# Reading a two-helix minibinder against an antitoxin domain, one replacement at a time

Target, an antitoxin Xre/MbcA/ParS toxin-binding domain-containing protein from Photobacterium: MIKTKAEHRAALVRIEELWDTLPGTPEREELDALVDLVEAYEEEHCPIENLDEVQIPDDLFQLALEYFGSHEATTEWFFTKHVAMGLATPASICVTPKGTQRVQDEINKLKSGMCS

Starting minibinder, 76 residues: NNIIEQIIELIRKIANTIKKIIRTYMRIIFLLEEKEEGDDDVDKEIEKYITILKRLMRRLLKLFRELTNAIEELLQ

Predicted structure:
């Protein structure tokens, strides 16, 4: 059980030391155990949705934030499926330049009031 | 049928995690190019994305372990 930031940092250092270990060795068993402990700590202190938020370009997020008015509403929009995007989430399609432009266009439509 | 559903779900989770890794890696490359052009203010952002990339790599390692275990159970 990892309970402190100091324990978490120590585990991260140890994981990096063990990263290239061979399957079936005691070292790999230690790596696997540490990964589980670190994940449990991070789920409690840094939820998955925070990881997903970092996947969105900052300028695109700020553009949407101007419309939705709160970080929570903006994040929800990016991770919700929309018909306008073929039932894909905006976060999933903004990986490419074309997808980013499509998301930007949709946000601009919302801001202009052309959306119902 | 139960174990097959688990394997399919694990493959979906792995695919999604790989997508996030690729996006994070591309963002880091973009920031490194900005730094080379003389924008020194990106160092903290680069470190943030490197930390996230490492978290995603650990998640991917755990998912592959779970997939291996599920496949072994299916073949038993």

What does the binder face? The target site is built mostly from helices and is strongly acidic: E16, D32, D36, E39, E42, E43 and D52 all lie along it. Among these acids sits a greasy patch formed by I15, W19 and V35, and a loop at C46 and V54 lies nearby.

How does the starting design meet it? Its second helix does most of the work. There R55, R58, R59, K62 and R65 pair with target acids, while M57 and L61 rest against W19. The first helix adds K20, which pairs with D52, and R23 and T24, which meet Q55.

How should the answers be read? Both the structures and the outcomes here are computed, with each design judged on its modelled interface, and nothing has been measured. The starting design is the first running best, and each step is compared with the running best of that moment.

## 1. Y49L/R65S

What happens when two polar contacts of the second helix are replaced together? Y49, early in the helix, hydrogen-bonds to the backbone of V54 and rests against that residue. R65, near the far end, forms salt bridges with D32 and D36 and also bonds to the backbone of D32.

Prediction: the pair is predicted to weaken binding, and the running best stays as it is. The model gives no trustworthy placement, so new contacts can't be read. Neither leucine nor serine carries a charge to answer the acids, which may matter, but the two effects are not separated.

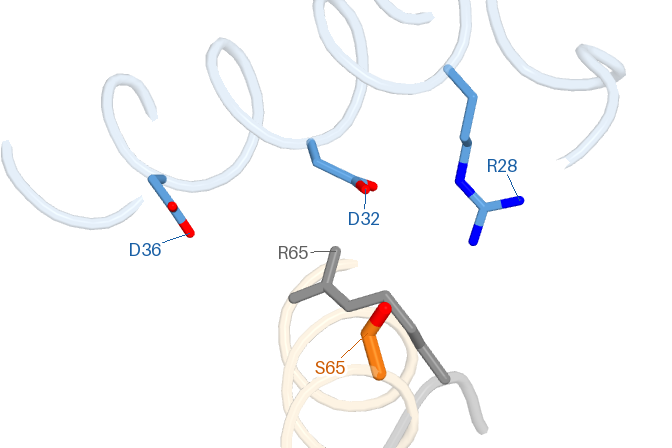
Close-up of R65S with target residues R28, D32 and D36; the old side chain is gray, the new one orange and the target's residues blue. These views use one predicted model apiece and draw its polar contacts as dashes; some don't hold up in repeat predictions, and the text doesn't count them.

## 2. R65Y

Can a large aromatic side chain stand in for R65, the binder's partner for D32 and D36?

Prediction: computed binding goes down, and R65 is kept. The new pose is too uncertain to interpret. Tyrosine is big and polar but neutral, so the likely loss is the positive charge between two acids.

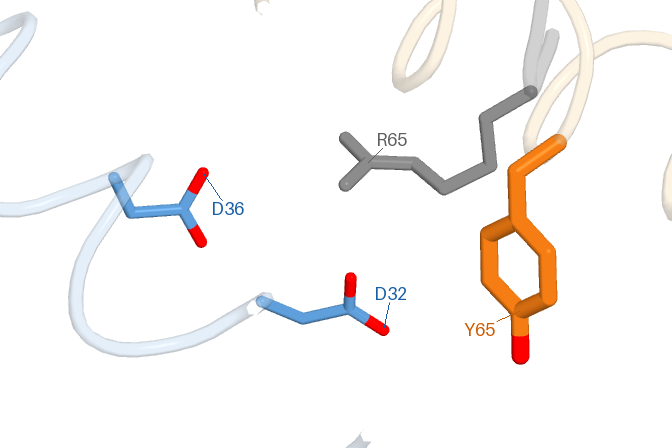
Close-up of R65Y with target residues D32 and D36.

## 3. R55W

What if R55, in the middle of the second helix, becomes tryptophan? The arginine pairs with E42, lies against E42 and L51, and hydrogen-bonds to the backbone of C46.

Prediction: the variant is a poorer predicted binder, so the running best does not change. No reliable contacts emerge for W55. Tryptophan offers more greasy surface but cannot form a salt bridge with E42, a probable reason for the drop.

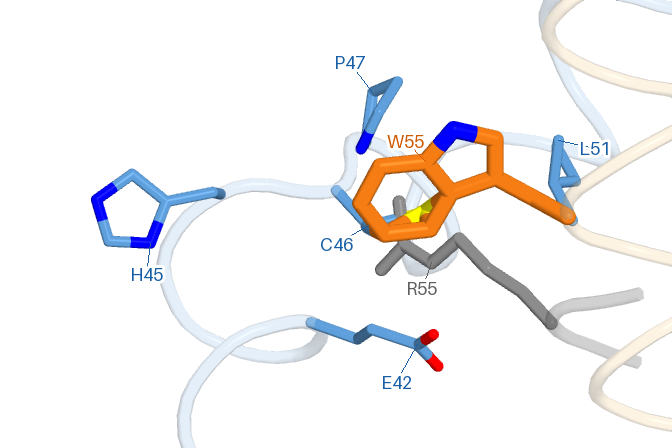
Close-up of R55W with target residues E42, H45, C46, P47 and L51.

## 4. R58I

R58 does two jobs: its side chain lies along I15, W19 and V35, and its charge pairs with E42. Is a purely greasy residue enough here?

Prediction: predicted binding is weaker, and R58 remains. The modelled pose is not dependable enough to show what I58 touches. Isoleucine suits the greasy neighbors but has no charge for E42, which is the simplest inference.

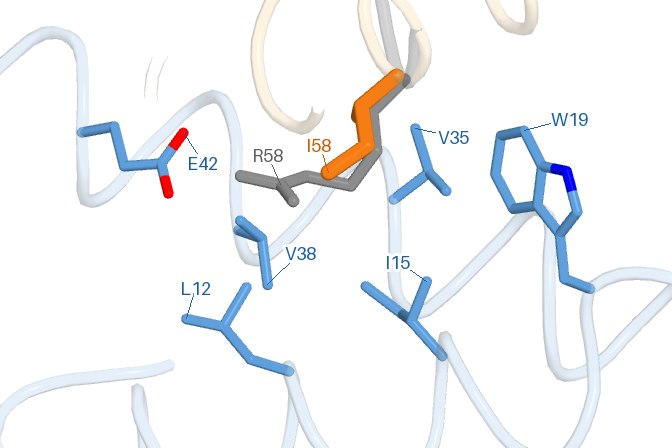
Close-up of R58I, the variant laid onto the earlier design's pose, with target residues L12, I15, W19, V35, V38 and E42.

## 5. M57I/L61K

M57 and L61 sit one helical turn apart, and both rest against the target's W19. How does the design fare with isoleucine at the first position and lysine at the second?

Prediction: the double replacement is predicted to impair binding, and both original residues stay. The contacts cannot be read with any confidence. Lysine puts a charge where a greasy side chain met an aromatic ring, a plausible cost, though the share of M57I is unknown.

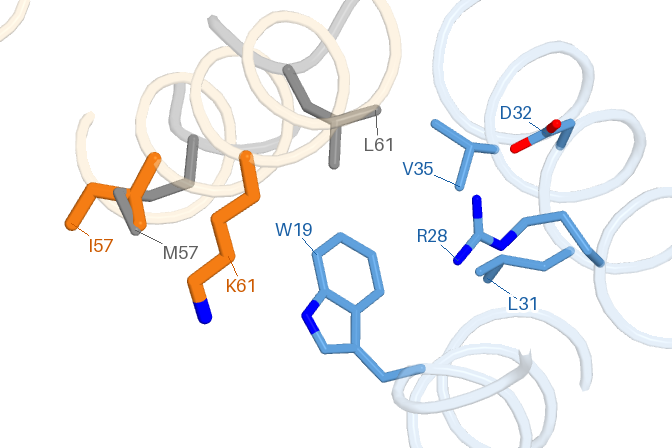
Close-up of M57I/L61K with target residues W19, R28, L31, D32 and V35.

## 6. R55Q/R58D

Both R55 and R58 pair with E42. What if one becomes neutral and the other acidic?

Prediction: computed binding falls, and the running best holds. The model does not commit to a pose. Two positive charges vanish and a negative one arrives beside an acidic surface, so repulsion is a reasonable guess, without a verdict on either replacement alone.

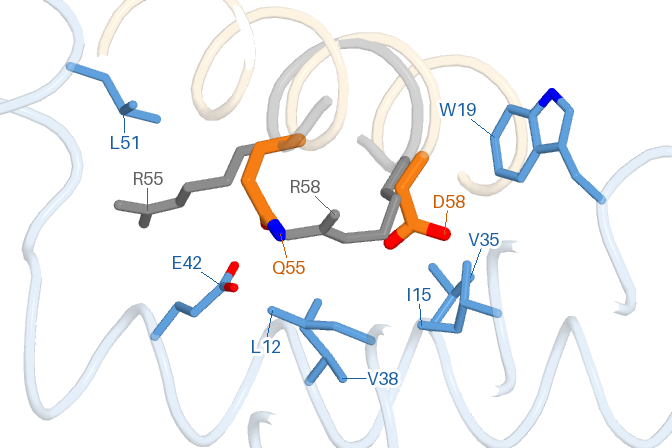
Close-up of R55Q/R58D, the variant laid onto the earlier design's pose, with target residues L12, I15, W19, V35, V38, E42 and L51.

## 7. I52A/R65Y

I52 rests against V54 of the target loop, while R65 holds D32 and D36. What follows if the first is trimmed to alanine and the second becomes tyrosine?

Prediction: this is a poorer predicted binder than the running best, which is retained. Its contacts are left unresolved. R65Y is also unfavorable by itself in step 2, so the lost charge probably contributes; whether the smaller alanine adds to the harm can't be told.

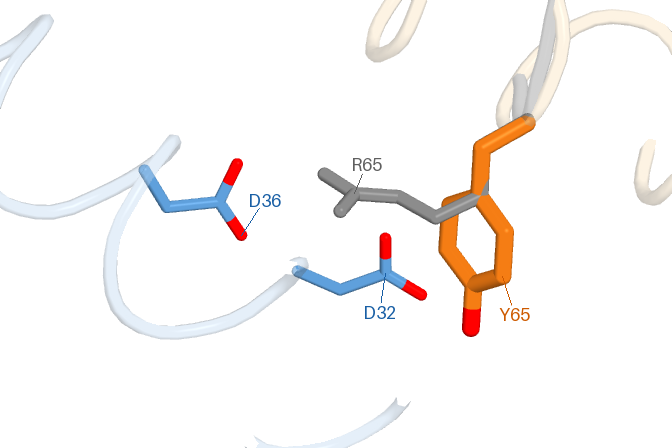
Close-up of R65Y from the I52A/R65Y variant, laid onto the earlier design's pose, with target residues D32 and D36.

## 8. R55H

Would histidine, smaller than arginine and usually mostly neutral, serve at R55, where the running best meets E42, L51 and the backbone of C46?

Prediction: the replacement is predicted to weaken binding, and R55 stays. No firm interface is modelled for H55. A weaker, less dependable positive charge opposite E42 may explain it, in keeping with the result for tryptophan.

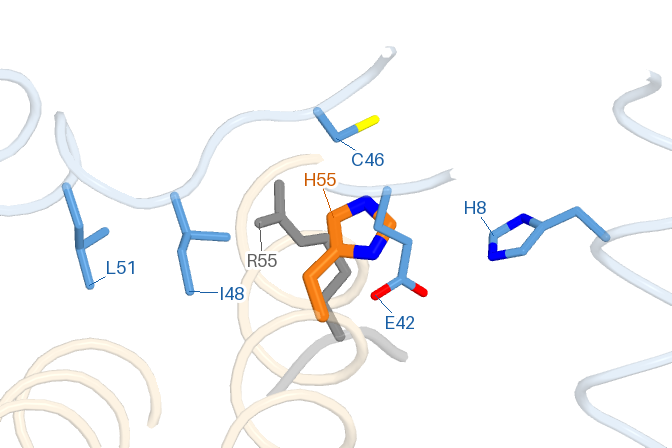
Close-up of R55H with target residues H8, E42, C46, I48 and L51.

## 9. I52E/K54E

What do two new acids do in the second helix? I52 touches V54, and K54 forms a salt bridge with E16.

Prediction: predicted binding is weaker, and neither glutamate is carried forward. The pose is too doubtful for a contact list. At position 54, glutamate would set like charge against E16, and at position 52 it swaps a greasy side chain for a charged one; either could be to blame.

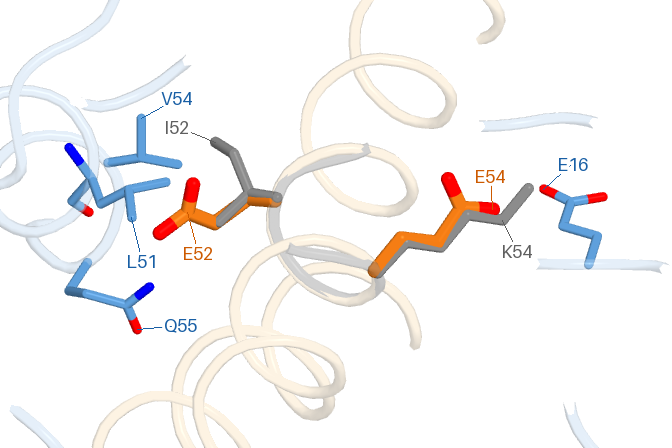
Close-up of I52E/K54E, the variant laid onto the earlier design's pose, with target residues E16, L51, V54 and Q55.

## 10. K54Y/R58Q

Can neutral side chains replace K54, the partner of E16, and R58, which spans I15, W19, V35 and E42?

Prediction: computed binding goes down again, leaving the running best intact. What Y54 and Q58 would touch remains unclear. Tyrosine and glutamine are both polar, but neither can supply the missing positive charge, the likely common thread.

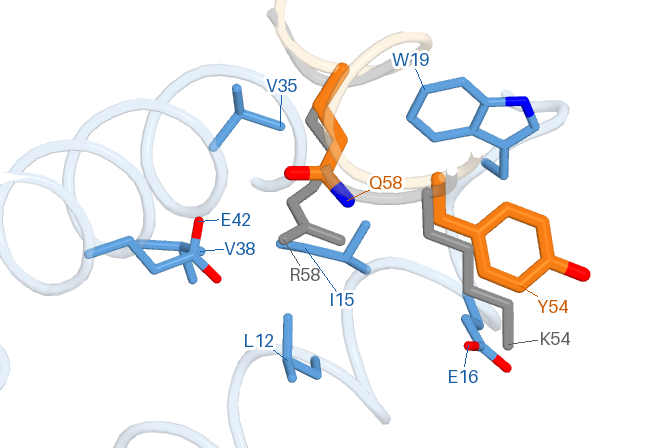
Close-up of K54Y/R58Q, the variant laid onto the earlier design's pose, with target residues L12, I15, E16, W19, V35, V38 and E42.

## 11. R55A/R58L

Here both partners of E42 become greasy, one small and one larger. Does leucine at position 58, next to I15, W19 and V35, make up for the change?

Prediction: it does not; the pair is predicted to impair binding, and both arginines remain. The model offers no settled contacts. Losing both charges facing E42 is a sensible explanation, although the two replacements are not tested apart.

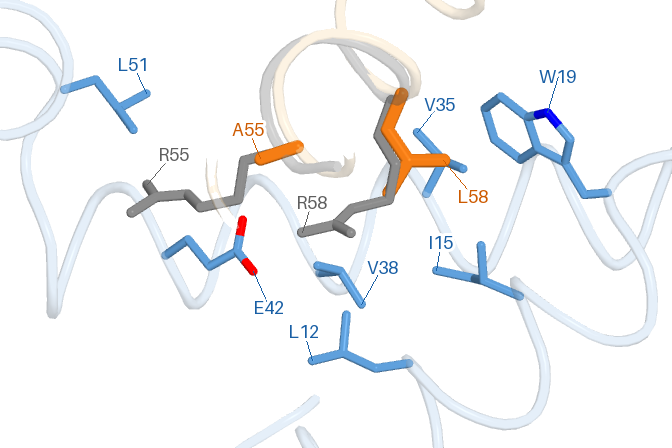
Close-up of R55A/R58L, the variant laid onto the earlier design's pose, with target residues L12, I15, W19, V35, V38, E42 and L51.

## 12. R58E

What if the charge at R58 is reversed, with E42 as its neighbor on the target?

Prediction: the variant is a poorer predicted binder, and R58 is kept. Its pose can't be trusted in detail. Glutamate would turn an attraction to E42 into a repulsion, which fits the outcome.

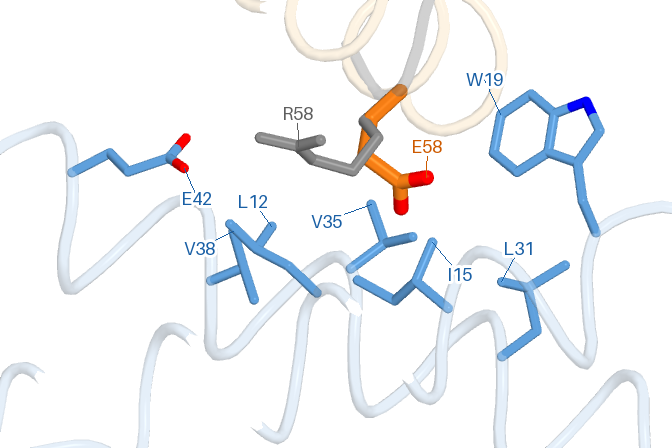
Close-up of R58E, the variant laid onto the earlier design's pose, with target residues L12, I15, W19, L31, V35, V38 and E42.

## 13. E45K/Y49H

Near the start of the second helix, E45 lies close to the target's D58, a pairing of like charges. Y49 bonds to the backbone of V54 and rests against it. What changes with lysine and histidine in their places?

Prediction: the pair is predicted to strengthen binding by a large margin, and E45K/Y49H becomes the running best. The binder shifts on the target: K45 hydrogen-bonds to the backbone of V95, H49 lies against E53, and R23, R27 and F30 reach F79, V95 and I93. T24 loses its side-chain bond to Q55, and R58 its contact with V35. Removing an acid from an acidic neighborhood probably helps, but the credit can't be divided.

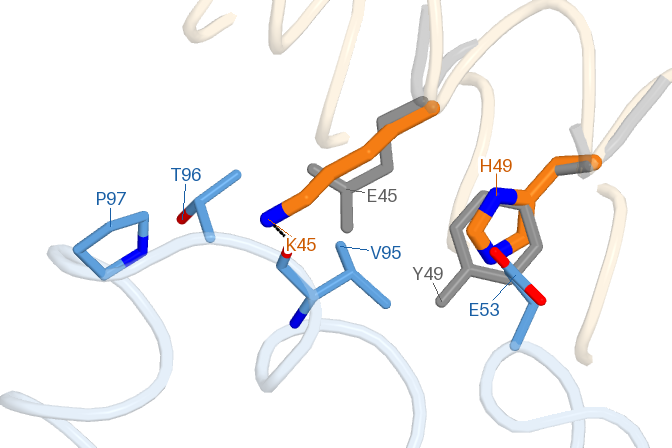
Close-up of E45K/Y49H, the old binder laid onto the new pose, with target residues E53, V95, T96 and P97.

## 14. K48Y

In the new running best, K48 lies along E53 and forms a salt bridge with it. Can tyrosine take over?

Prediction: predicted binding is weaker, so K48 stays. Y48 makes only marginal contact with Q55. Elsewhere K20 pairs with D52 and E34 meets T96, yet these gains do not rescue the design. The lost charge opposite E53 is a likely cause.

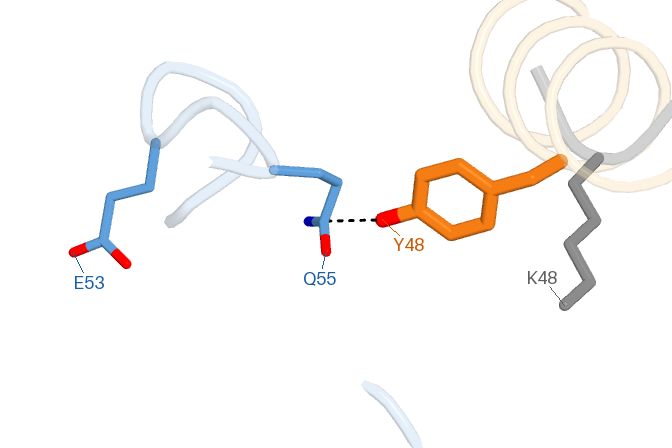
Close-up of K48Y with target residues E53 and Q55.

## 15. K44Y/K62R

K44 has no steady contact with the target, while K62, further along the same helix, pairs with D36 and E39. How does the design respond to tyrosine at 44 and arginine at 62?

Prediction: the double replacement is a better predicted binder, and K44Y/K62R joins the running best. Y44 still has no steady contact, and R62 keeps E39 but gives up D36. The pose moves, and R23 now pairs with D58, touches F61 and bonds to the backbone of I56, while the contacts with F79, V95 and I93 disappear. These local changes do not clearly explain the gain, and the two replacements are not separated.

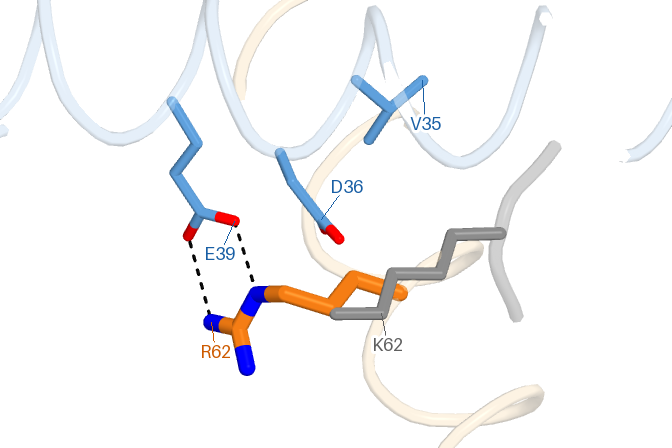
Close-up of K62R with target residues V35, D36 and E39.

## 16. K48Y

The same replacement can be asked of the updated running best, where K48 again pairs with E53. Does the changed pose alter the answer?

Prediction: computed binding goes down, and lysine is retained. This time Y48 is well engaged, bonding to the backbone of L51 and resting against T75 and F79. R23 trades D58, F61 and I56 for D52, which K20 and R27 also meet. More contacts do not mean a better result here; the missing charge near E53 remains a plausible reason.

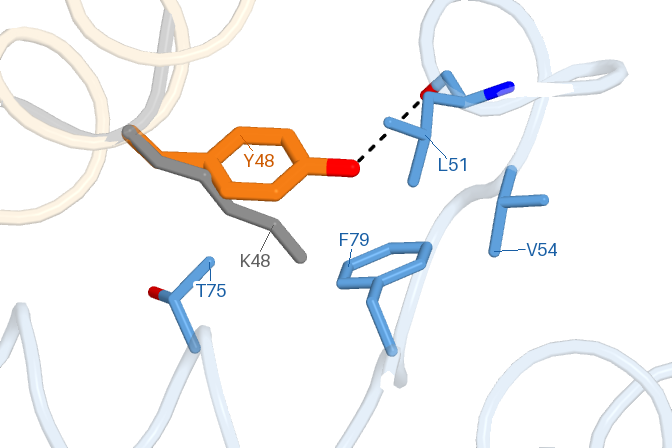
Close-up of K48Y, the old binder laid onto the new pose, with target residues L51, V54, T75 and F79.

## 17. L56Y

L56, on the second helix, rests against the target's I48. What does a larger side chain with a polar group do there?

Prediction: the replacement is predicted to improve binding, and L56Y enters the running best. Y56 keeps I48 and adds D52, which it both touches and hydrogen-bonds. The pose shifts so that R23 and R27 pair with D52 and K48 lies against L51, while R23 leaves D58, F61 and I56. Tyrosine can satisfy a greasy neighbor and an acid together, a likely advantage over leucine.

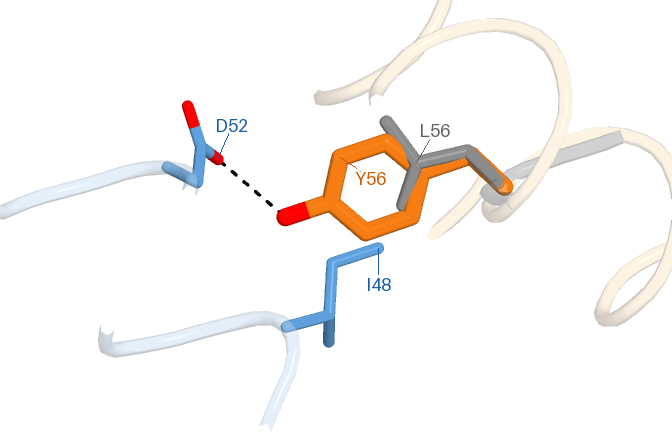
Close-up of L56Y, the old binder laid onto the new pose, with target residues I48 and D52.

## 18. E47L/K48Y

E47 lies near the target's E72, like charge beside like charge. K48 now bonds to the backbone of L51 and V54 and rests against L51. What if they become leucine and tyrosine?

Prediction: predicted binding is much weaker, and both original residues stay. L47 finds no steady contact. Y48 keeps L51 and gains F79 but loses V54, while R55 gains L51. Giving up the lysine's charge may hurt, as in the earlier K48Y steps, but the contacts do not account for so large a drop.

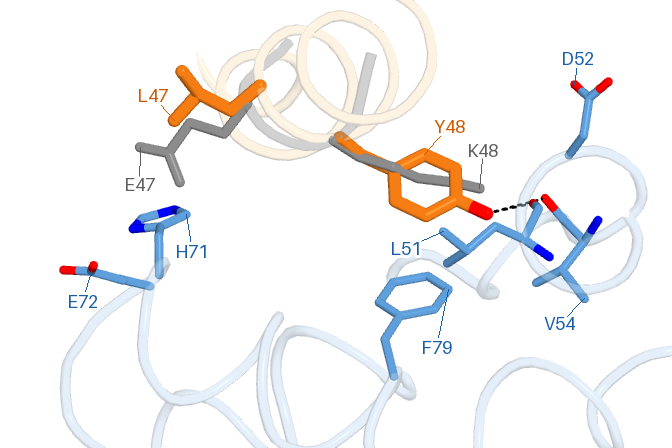
Close-up of E47L/K48Y with target residues L51, D52, V54, H71, E72 and F79.

## The final design

Which design stands at the end? It is the one carrying E45K/Y49H, K44Y/K62R and L56Y, and it is predicted to bind far better than the start. In its confident model, Y44 now meets D58, F61 and H71.

Final minibinder: NNIIEQIIELIRKIANTIKKIIRTYMRIIFLLEEKEEGDDDVDYKIEKHITILKRYMRRLLRLFRELTNAIEELLQ

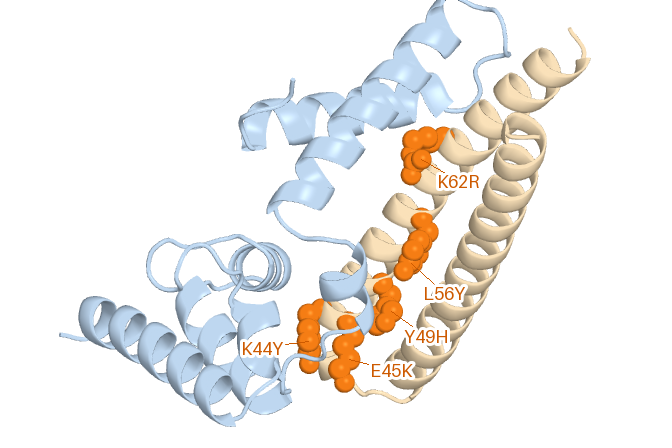
The whole final complex, with the target pale blue, the binder pale orange and the side chains that differ from the start shown as orange spheres.

## What does this target want from a binder?

The predictions favor a second helix lined with positive charge, facing the target's acids. R55 and R58 matter around E42, and R65 around D32 and D36. Single replacements at each of these three positions lower predicted binding, whether the newcomer is aromatic, greasy or acidic, depending on the position. K54, opposite E16, appears to follow the same rule, but it is only ever changed alongside another residue.

K48 also seems best left as lysine: tyrosine is unfavorable there in two single tests, even when it gains contacts. Position 56 suits tyrosine, which reaches both I48 and D52. M57 and L61 offer W19 greasy surface, and the predictions favor keeping them, though they are tested only as a pair.

The gains from E45K/Y49H and K44Y/K62R belong to the pairs, not to any one residue. Overall, the predictions advise against placing new acids on this face, or trading a well-paired arginine for size or greasiness alone. They also caution against counting contacts as proof of better binding.